# A helical minibinder against a Turicibacter GNAT family acetyltransferase

The starting design was a 64-residue, three-helix minibinder directed at a GNAT family acetyltransferase from Turicibacter. All structures and affinity rankings here came from prediction, not measurement.

Target sequence: MKLKIRKMSELDAFKILFWQYSPPYDWYNLEGCEECLEELLYDEYYSVLNQKEQLIGFFCFGQSAQVSAGKMEGFYRDHEYLDIGLGMNPLLCGKGHGASFVQVGMAYAKNHFKAKKLRLTVADFNQRALKTYQKVGFKEIGEFNSQNIKFKVMSYED

Starting binder: MSPTFEELIELFKEFVEFLRAEIRRRRGRISRRLRRALRRFRRFLQDFPGPISPRAIQQLLERL

Here is the predicted structure of the unmutated complex.
Amino acid sequence: MKLKIRKMSELDAFKILFWQYSPPYDWYNLEGCEECLEELLYDEYYSVLNQKEQLIGFFCFGQSAQVSAGKMEGFYRDHEYLDIGLGMNPLLCGKGHGASFVQVGMAYAKNHFKAKKLRLTVADFNQRALKTYQKVGFKEIGEFNSQNIKFKVMSYED
Amino acid sequence: MSPTFEELIELFKEFVEFLRAEIRRRRGRISRRLRRALRRFRRFLQDFPGPISPRAIQQLLERL
């Protein structure tokens, strides 16, 4: 399926603010957070849409994809890696499209940002995402804890 | 008579237009006025008469 990627719009950001995930993924719910709206609009966030203009998900790159505790642990010091974050529309999650979605973000990072090395940070409880990242070629390089949540740091080299 | 889903969709469209106007007016960050409006909007959704779930709110927003 051909996907469209564009810089985050006000409408897409507003929709994302009210996404509702099922447990345990409801940890990712933004619940109309004002600071989250500001981040979506003014940081390196991108909407991902299908050809019907339905919002499939988003990508983000750079510092917005990092976690403060991981930065303090030194996981983001190697600037040859581009940090990538992503989220899928919860109405579309769990339908076997995760690997394809991640691969679109990896291709975008390569083509738009000329990135050859990618890094991501994911909560350990998010086993669906961990399995998907491993499937597309990410490898675990470390872990850290923040507020009783374990995070895995993973890397990919083209 | 309680608002219909179609009336809610129109309200959401109006809020998005307000949001766009505020962002055009103040580049680089969201204004204090927009922050307050978003907080009131959240409270409105929480207090909305009838059993509208957060999932239903998402589904309505996807129609925009």

Binder helix 1 lay along the target's E10, L11, F14 and L41, and the following loop rested against target E34, L37 and E38. Helix 2 brought nonpolar side chains to target F14, L17 and F18, and arginines to target E34, E35 and E38. Helix 3 ran from target F14 and F18 to the loops carrying Q20 and N89.

Each trial altered the parent, meaning the best design up to that point.

## Helix 3 and the target's Q20 loop

Trial 1 made Q58E in helix 3, and predicted affinity was far lower. The binder's glutamine had touched target W19 and L91 and hydrogen-bonded to target N89 and the Q20 backbone. The variant could not be placed reliably. Glutamate has nearly the same shape but cannot donate a side-chain hydrogen bond, so it probably left a poorly satisfied charge here.

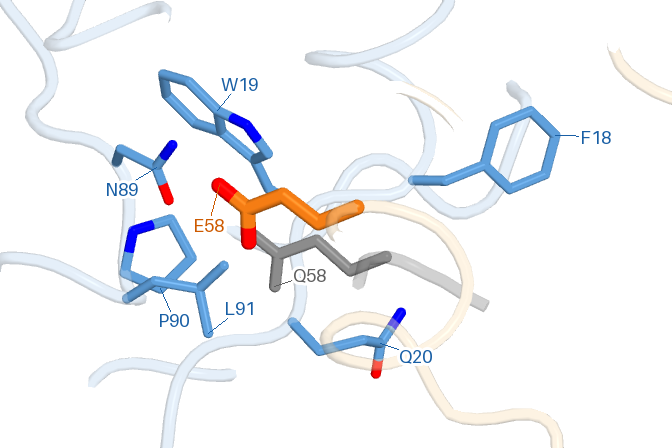
Q58E overlaid on the parent's pose near target W19, Q20, N89 and L91, with the old side chain gray, the new one orange and target residues blue. These views use one predicted model apiece and draw its polar contacts as dashes; a bond that most other predictions lack is treated as absent in the text.

In trial 2, P54Q near the start of helix 3 gave much higher predicted affinity. Glutamine lay against target Q20, as proline had. Elsewhere, binder F12 and L64 reached target F14 and binder R42 reached target E31, while binder R55 lost target Q20 and L91, and binder Q58 lost target W19. A flexible, polar residue may have let the binder settle differently against this loop. The variant became the parent.

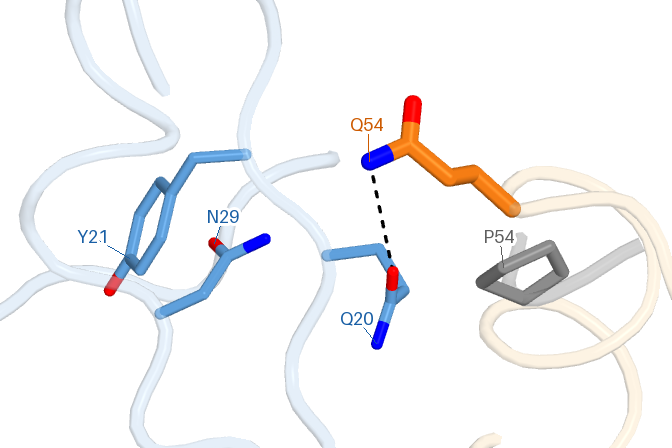
P54Q with target Q20, Y21 and N29.

## The target's F14 and F18 patch and its borders

Trial 3 tested F15V in helix 1, which left predicted affinity much lower. The binder's phenylalanine had rested against target F14, and with valine no dependable binding mode emerged. A short, branched side chain probably could not replace the ring's broad contact, and valine is also less comfortable in a helix.

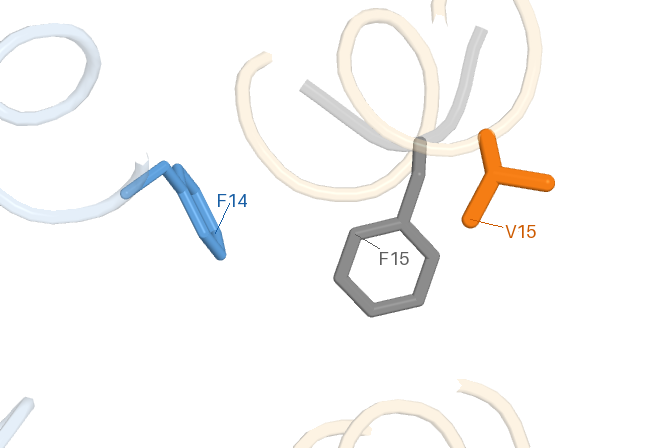
F15V beside target F14.

Trial 4 combined R42T/E62K, in helices 2 and 3, and predicted affinity was again far lower. Binder R42 had touched target E31, hydrogen-bonded to the G32 backbone and formed a salt bridge with E34. Binder E62 had hydrogen-bonded to target N89 and touched L91. The variant's placement was uncertain. Threonine lacks arginine's reach and charge, and lysine reverses glutamate's charge, so either could have been responsible.

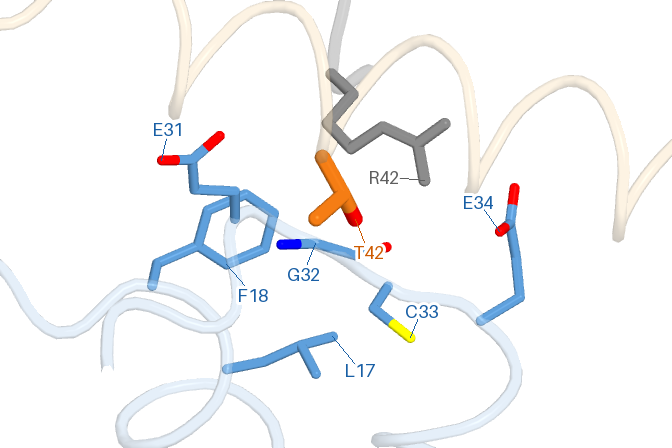
R42T overlaid on the parent's pose near target E31, G32 and E34.

With L61Y in helix 3, trial 5 came out far lower in predicted affinity. The binder's leucine had nestled against target K15, F18 and W19, whereas the tyrosine variant found no convincing position. This recess may have had too little room for a rigid ring, or no partner for its hydroxyl.

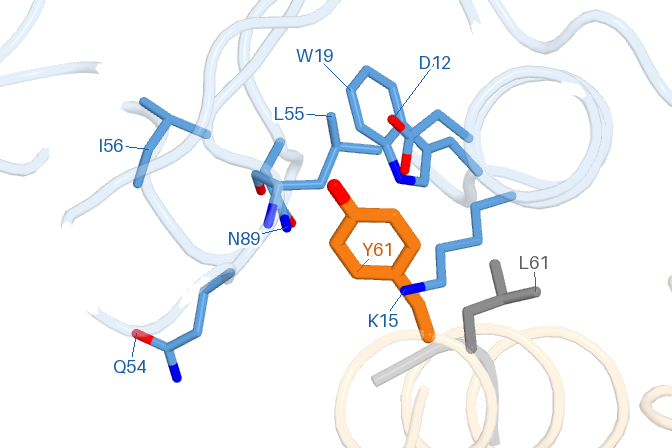
L61Y overlaid on the parent's pose near target K15, W19 and N89.

Trial 6 paired V16L in helix 1 with I30L in the following loop, and predicted affinity was higher. Binder residue 16 still touched target L11 and F14. Binder residue 30 still touched target E34, L37 and E38, keeping its backbone hydrogen bond to E38. Binder F12 gained target F18, while binder F41 lost target F14. Leucine may have fitted these surfaces better or steadied helix 1, but neither substitution could be credited alone. Both were carried into the new parent.

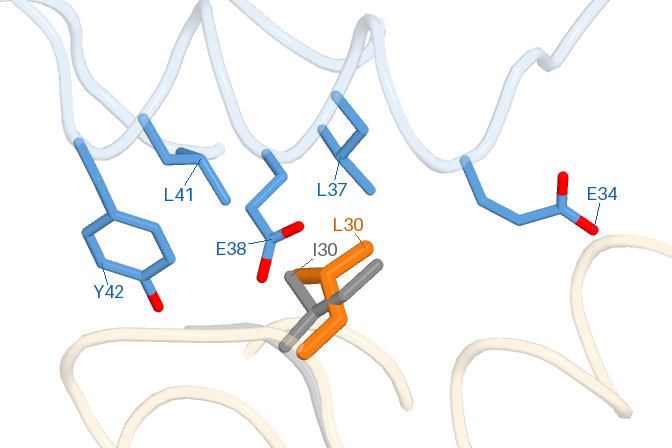
I30L with target E34, L37, E38 and L41.

F15W/R26D, in helix 1 and the following loop, gave far lower predicted affinity in trial 7. Binder F15 had met target F14, while binder R26 only grazed target Y42. No trustworthy complex was predicted. Together with F15V, this suggested a site sized for phenylalanine, although adding negative charge near an acidic target surface could also have hurt.

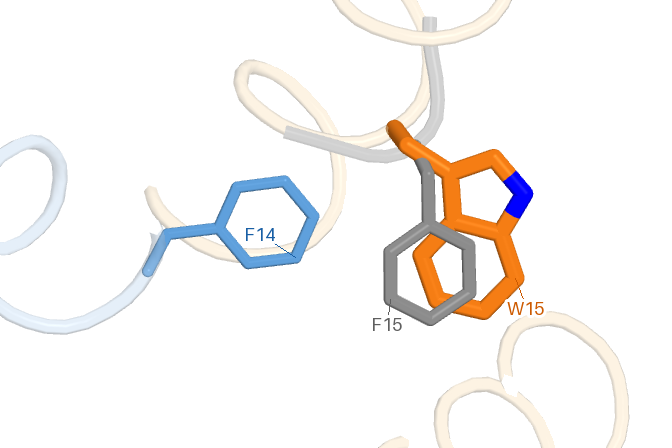
F15W beside target F14.

Trial 8 introduced R42F alone in helix 2, and predicted affinity was much lower. The binder's arginine had engaged target E31, G32 and E34, and without it the binding mode was unresolved. Phenylalanine, like the earlier threonine, cannot form a salt bridge, which suggested that this acidic edge needed a long, positive hydrogen-bond donor.

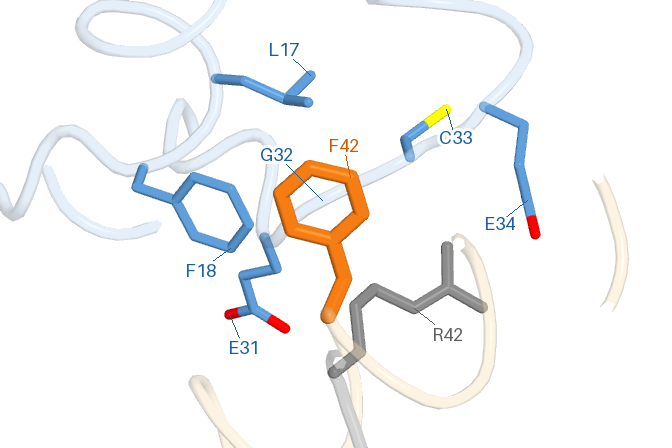
R42F overlaid on the parent's pose near target E31, G32 and E34.

## Contacts from the target's L41 to Q20

In trial 9, I23R in helix 1 made predicted affinity far lower. Arginine kept isoleucine's contacts with target E10 and L41, adding a salt bridge to E10 and a hydrogen bond to the L41 backbone. However, binder L19 lost target F14, binder L30 no longer touched target E34, and binder R42 lost target E31. Despite some gains elsewhere, the polar bonds may have come at the cost of close fit and of shedding water from a charged group.

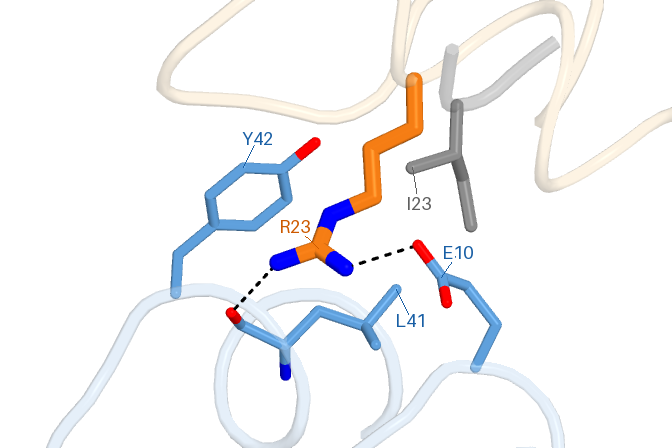
I23R with target E10, L41 and Y42.

Trial 10 joined I23R/I57V, in helices 1 and 3, with much lower predicted affinity as the result. Binder R23 made the same polar bonds and also touched target Y42, while binder L19 again lost target F14. The shorter valine at binder position 57 no longer held isoleucine's contact with target Q20. Since I23R alone had been so costly, valine's share was unclear.

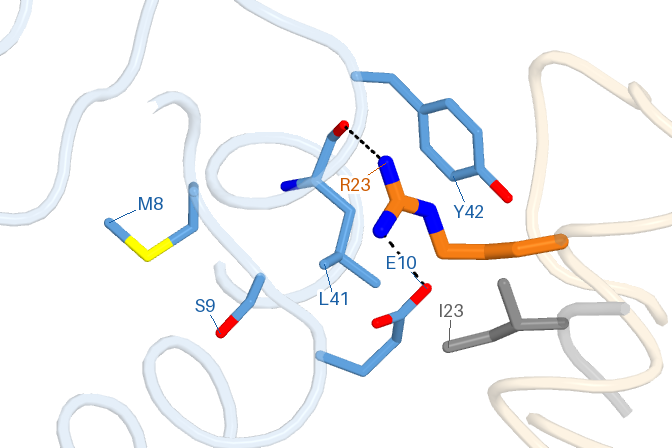
I23R with target E10, L41 and Y42.

For L45Y/I57V in helices 2 and 3, trial 11 showed far lower predicted affinity. Binder residue 45 still touched target F18, and this time binder V57 kept target Q20. Binder Q54 shifted its hydrogen bond from the target's Y21 backbone to that of Q20, while binder Q58 lost its own bond to that Q20 backbone and its contact with target P90. Either the larger ring or the smaller valine could have unsettled helix 3.

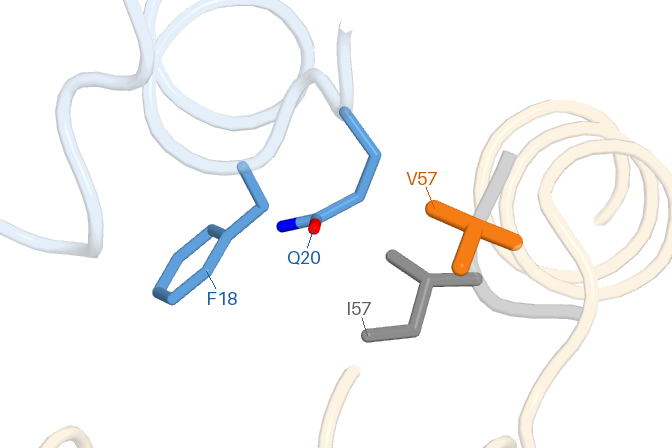
I57V with target F18 and Q20.

## Helix 1 and its partners in helix 2

Trial 12 placed F12M in helix 1, and predicted affinity was far lower. The binder's phenylalanine had spanned target F14 and F18, but methionine only brushed F14. Binder L38 and F41 gained contacts on this patch, while binder L19 lost target F14. A flexible nonpolar chain apparently could not stand in for a flat ring.

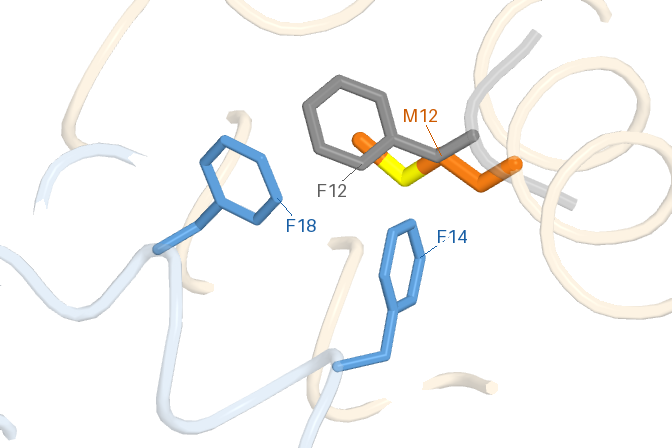
F12M with target F14 and F18.

I23R/R42F, in helices 1 and 2, had much lower predicted affinity in trial 13. The parent's I23 had touched target E10 and L41, and its R42 had bonded to target G32 and E34. The variant had no reliable placement, as with R42F alone. Adding an arginine at one site did not make up for removing one at another.

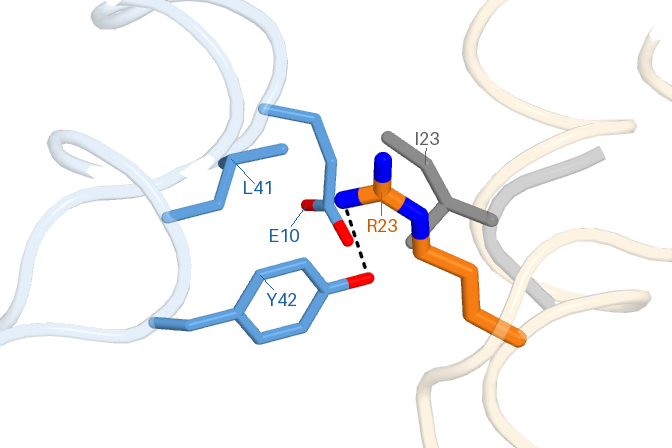
I23R with target E10, L41 and Y42.

Trial 14 made L19M/F41M in helices 1 and 2, and predicted affinity was lower, though less drastically. Binder M19 kept target E10 and F14 and added L37, while binder M41 kept target F18 and added F14. Binder F12, however, lost target F18. The methionines reached more widely, but their flexibility may have made the fit less snug. Their separate effects remained unknown.

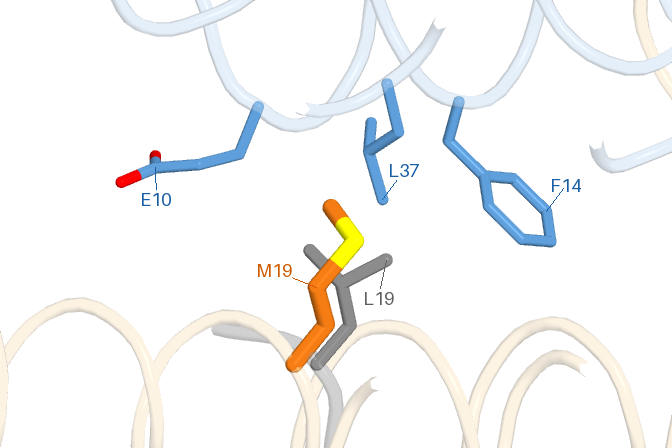
L19M with target E10, F14 and L37.

In trial 15, F12E in helix 1 resulted in far lower predicted affinity. The binder's ring had covered target F14 and F18, and with glutamate no credible arrangement was found. Like methionine, glutamate lacks an aromatic face, and it probably also brought an unwelcome charge to this greasy patch.

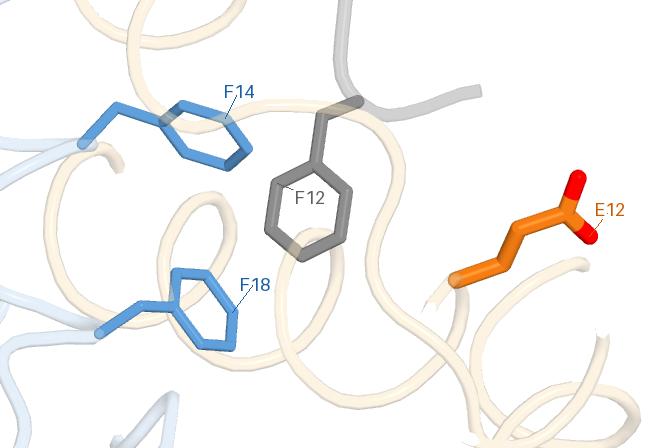
F12E overlaid on the parent's pose near target F14 and F18.

Trial 16 combined I23R/Q46R in helices 1 and 2, and predicted affinity was much lower. Binder position 46 made no lasting target contact as either residue. Binder R23 again bonded to target E10 and L41, and binder R29 gained a salt bridge with target E38. Yet binder L19 lost target F14 and binder L30 lost its side-chain contact with target E34, as with I23R alone, which pointed to position 23 as the likely cause.

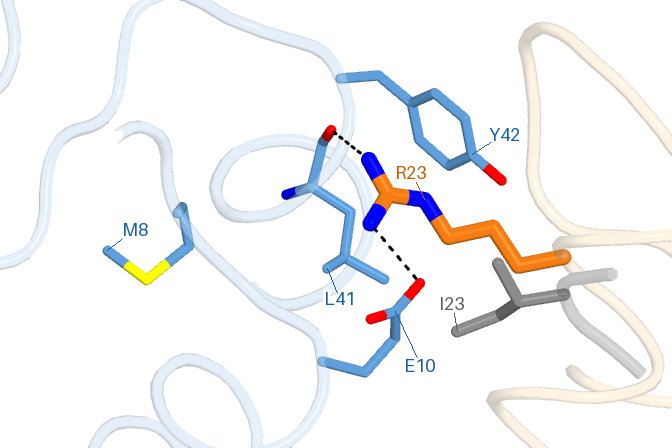
I23R with target E10, L41 and Y42.

## What this target wants from a binder

The best design came from trial 6 and carried V16L/I30L/P54Q. Its predicted affinity was much higher than that of the start, and its interface was modelled with confidence.

Final binder: MSPTFEELIELFKEFLEFLRAEIRRRRGRLSRRLRRALRRFRRFLQDFPGPISQRAIQQLLERL

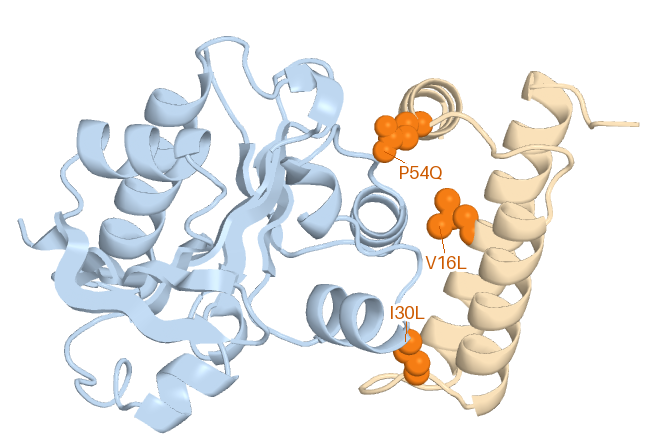
The final complex, with the target pale blue, the binder pale orange and side chains that differ from the start as orange spheres.

The predictions favored close nonpolar cover of the target's F14 and F18, with phenylalanine at binder positions 12 and 15 and leucine at 61. Binder L19, F41 and L45 completed this cover, and leucines at 16 and 30 were favored as a pair, though all five were tested only in combinations. Beside target L41, binder position 23 did better with isoleucine.

At the edges, the predictions favored arginine at binder position 42, facing target G32 and E34, and neutral glutamines at 54 and 58 along the target's Q20 loop, with Q58 also reaching target N89.

They argued against shrinking the binder's rings at 12 or 15, putting tyrosine at 61, removing R42, or introducing charge at 12, 23 or 58. Even a new salt bridge, as at position 23, went with lower predicted affinity when neighbouring nonpolar contacts were lost.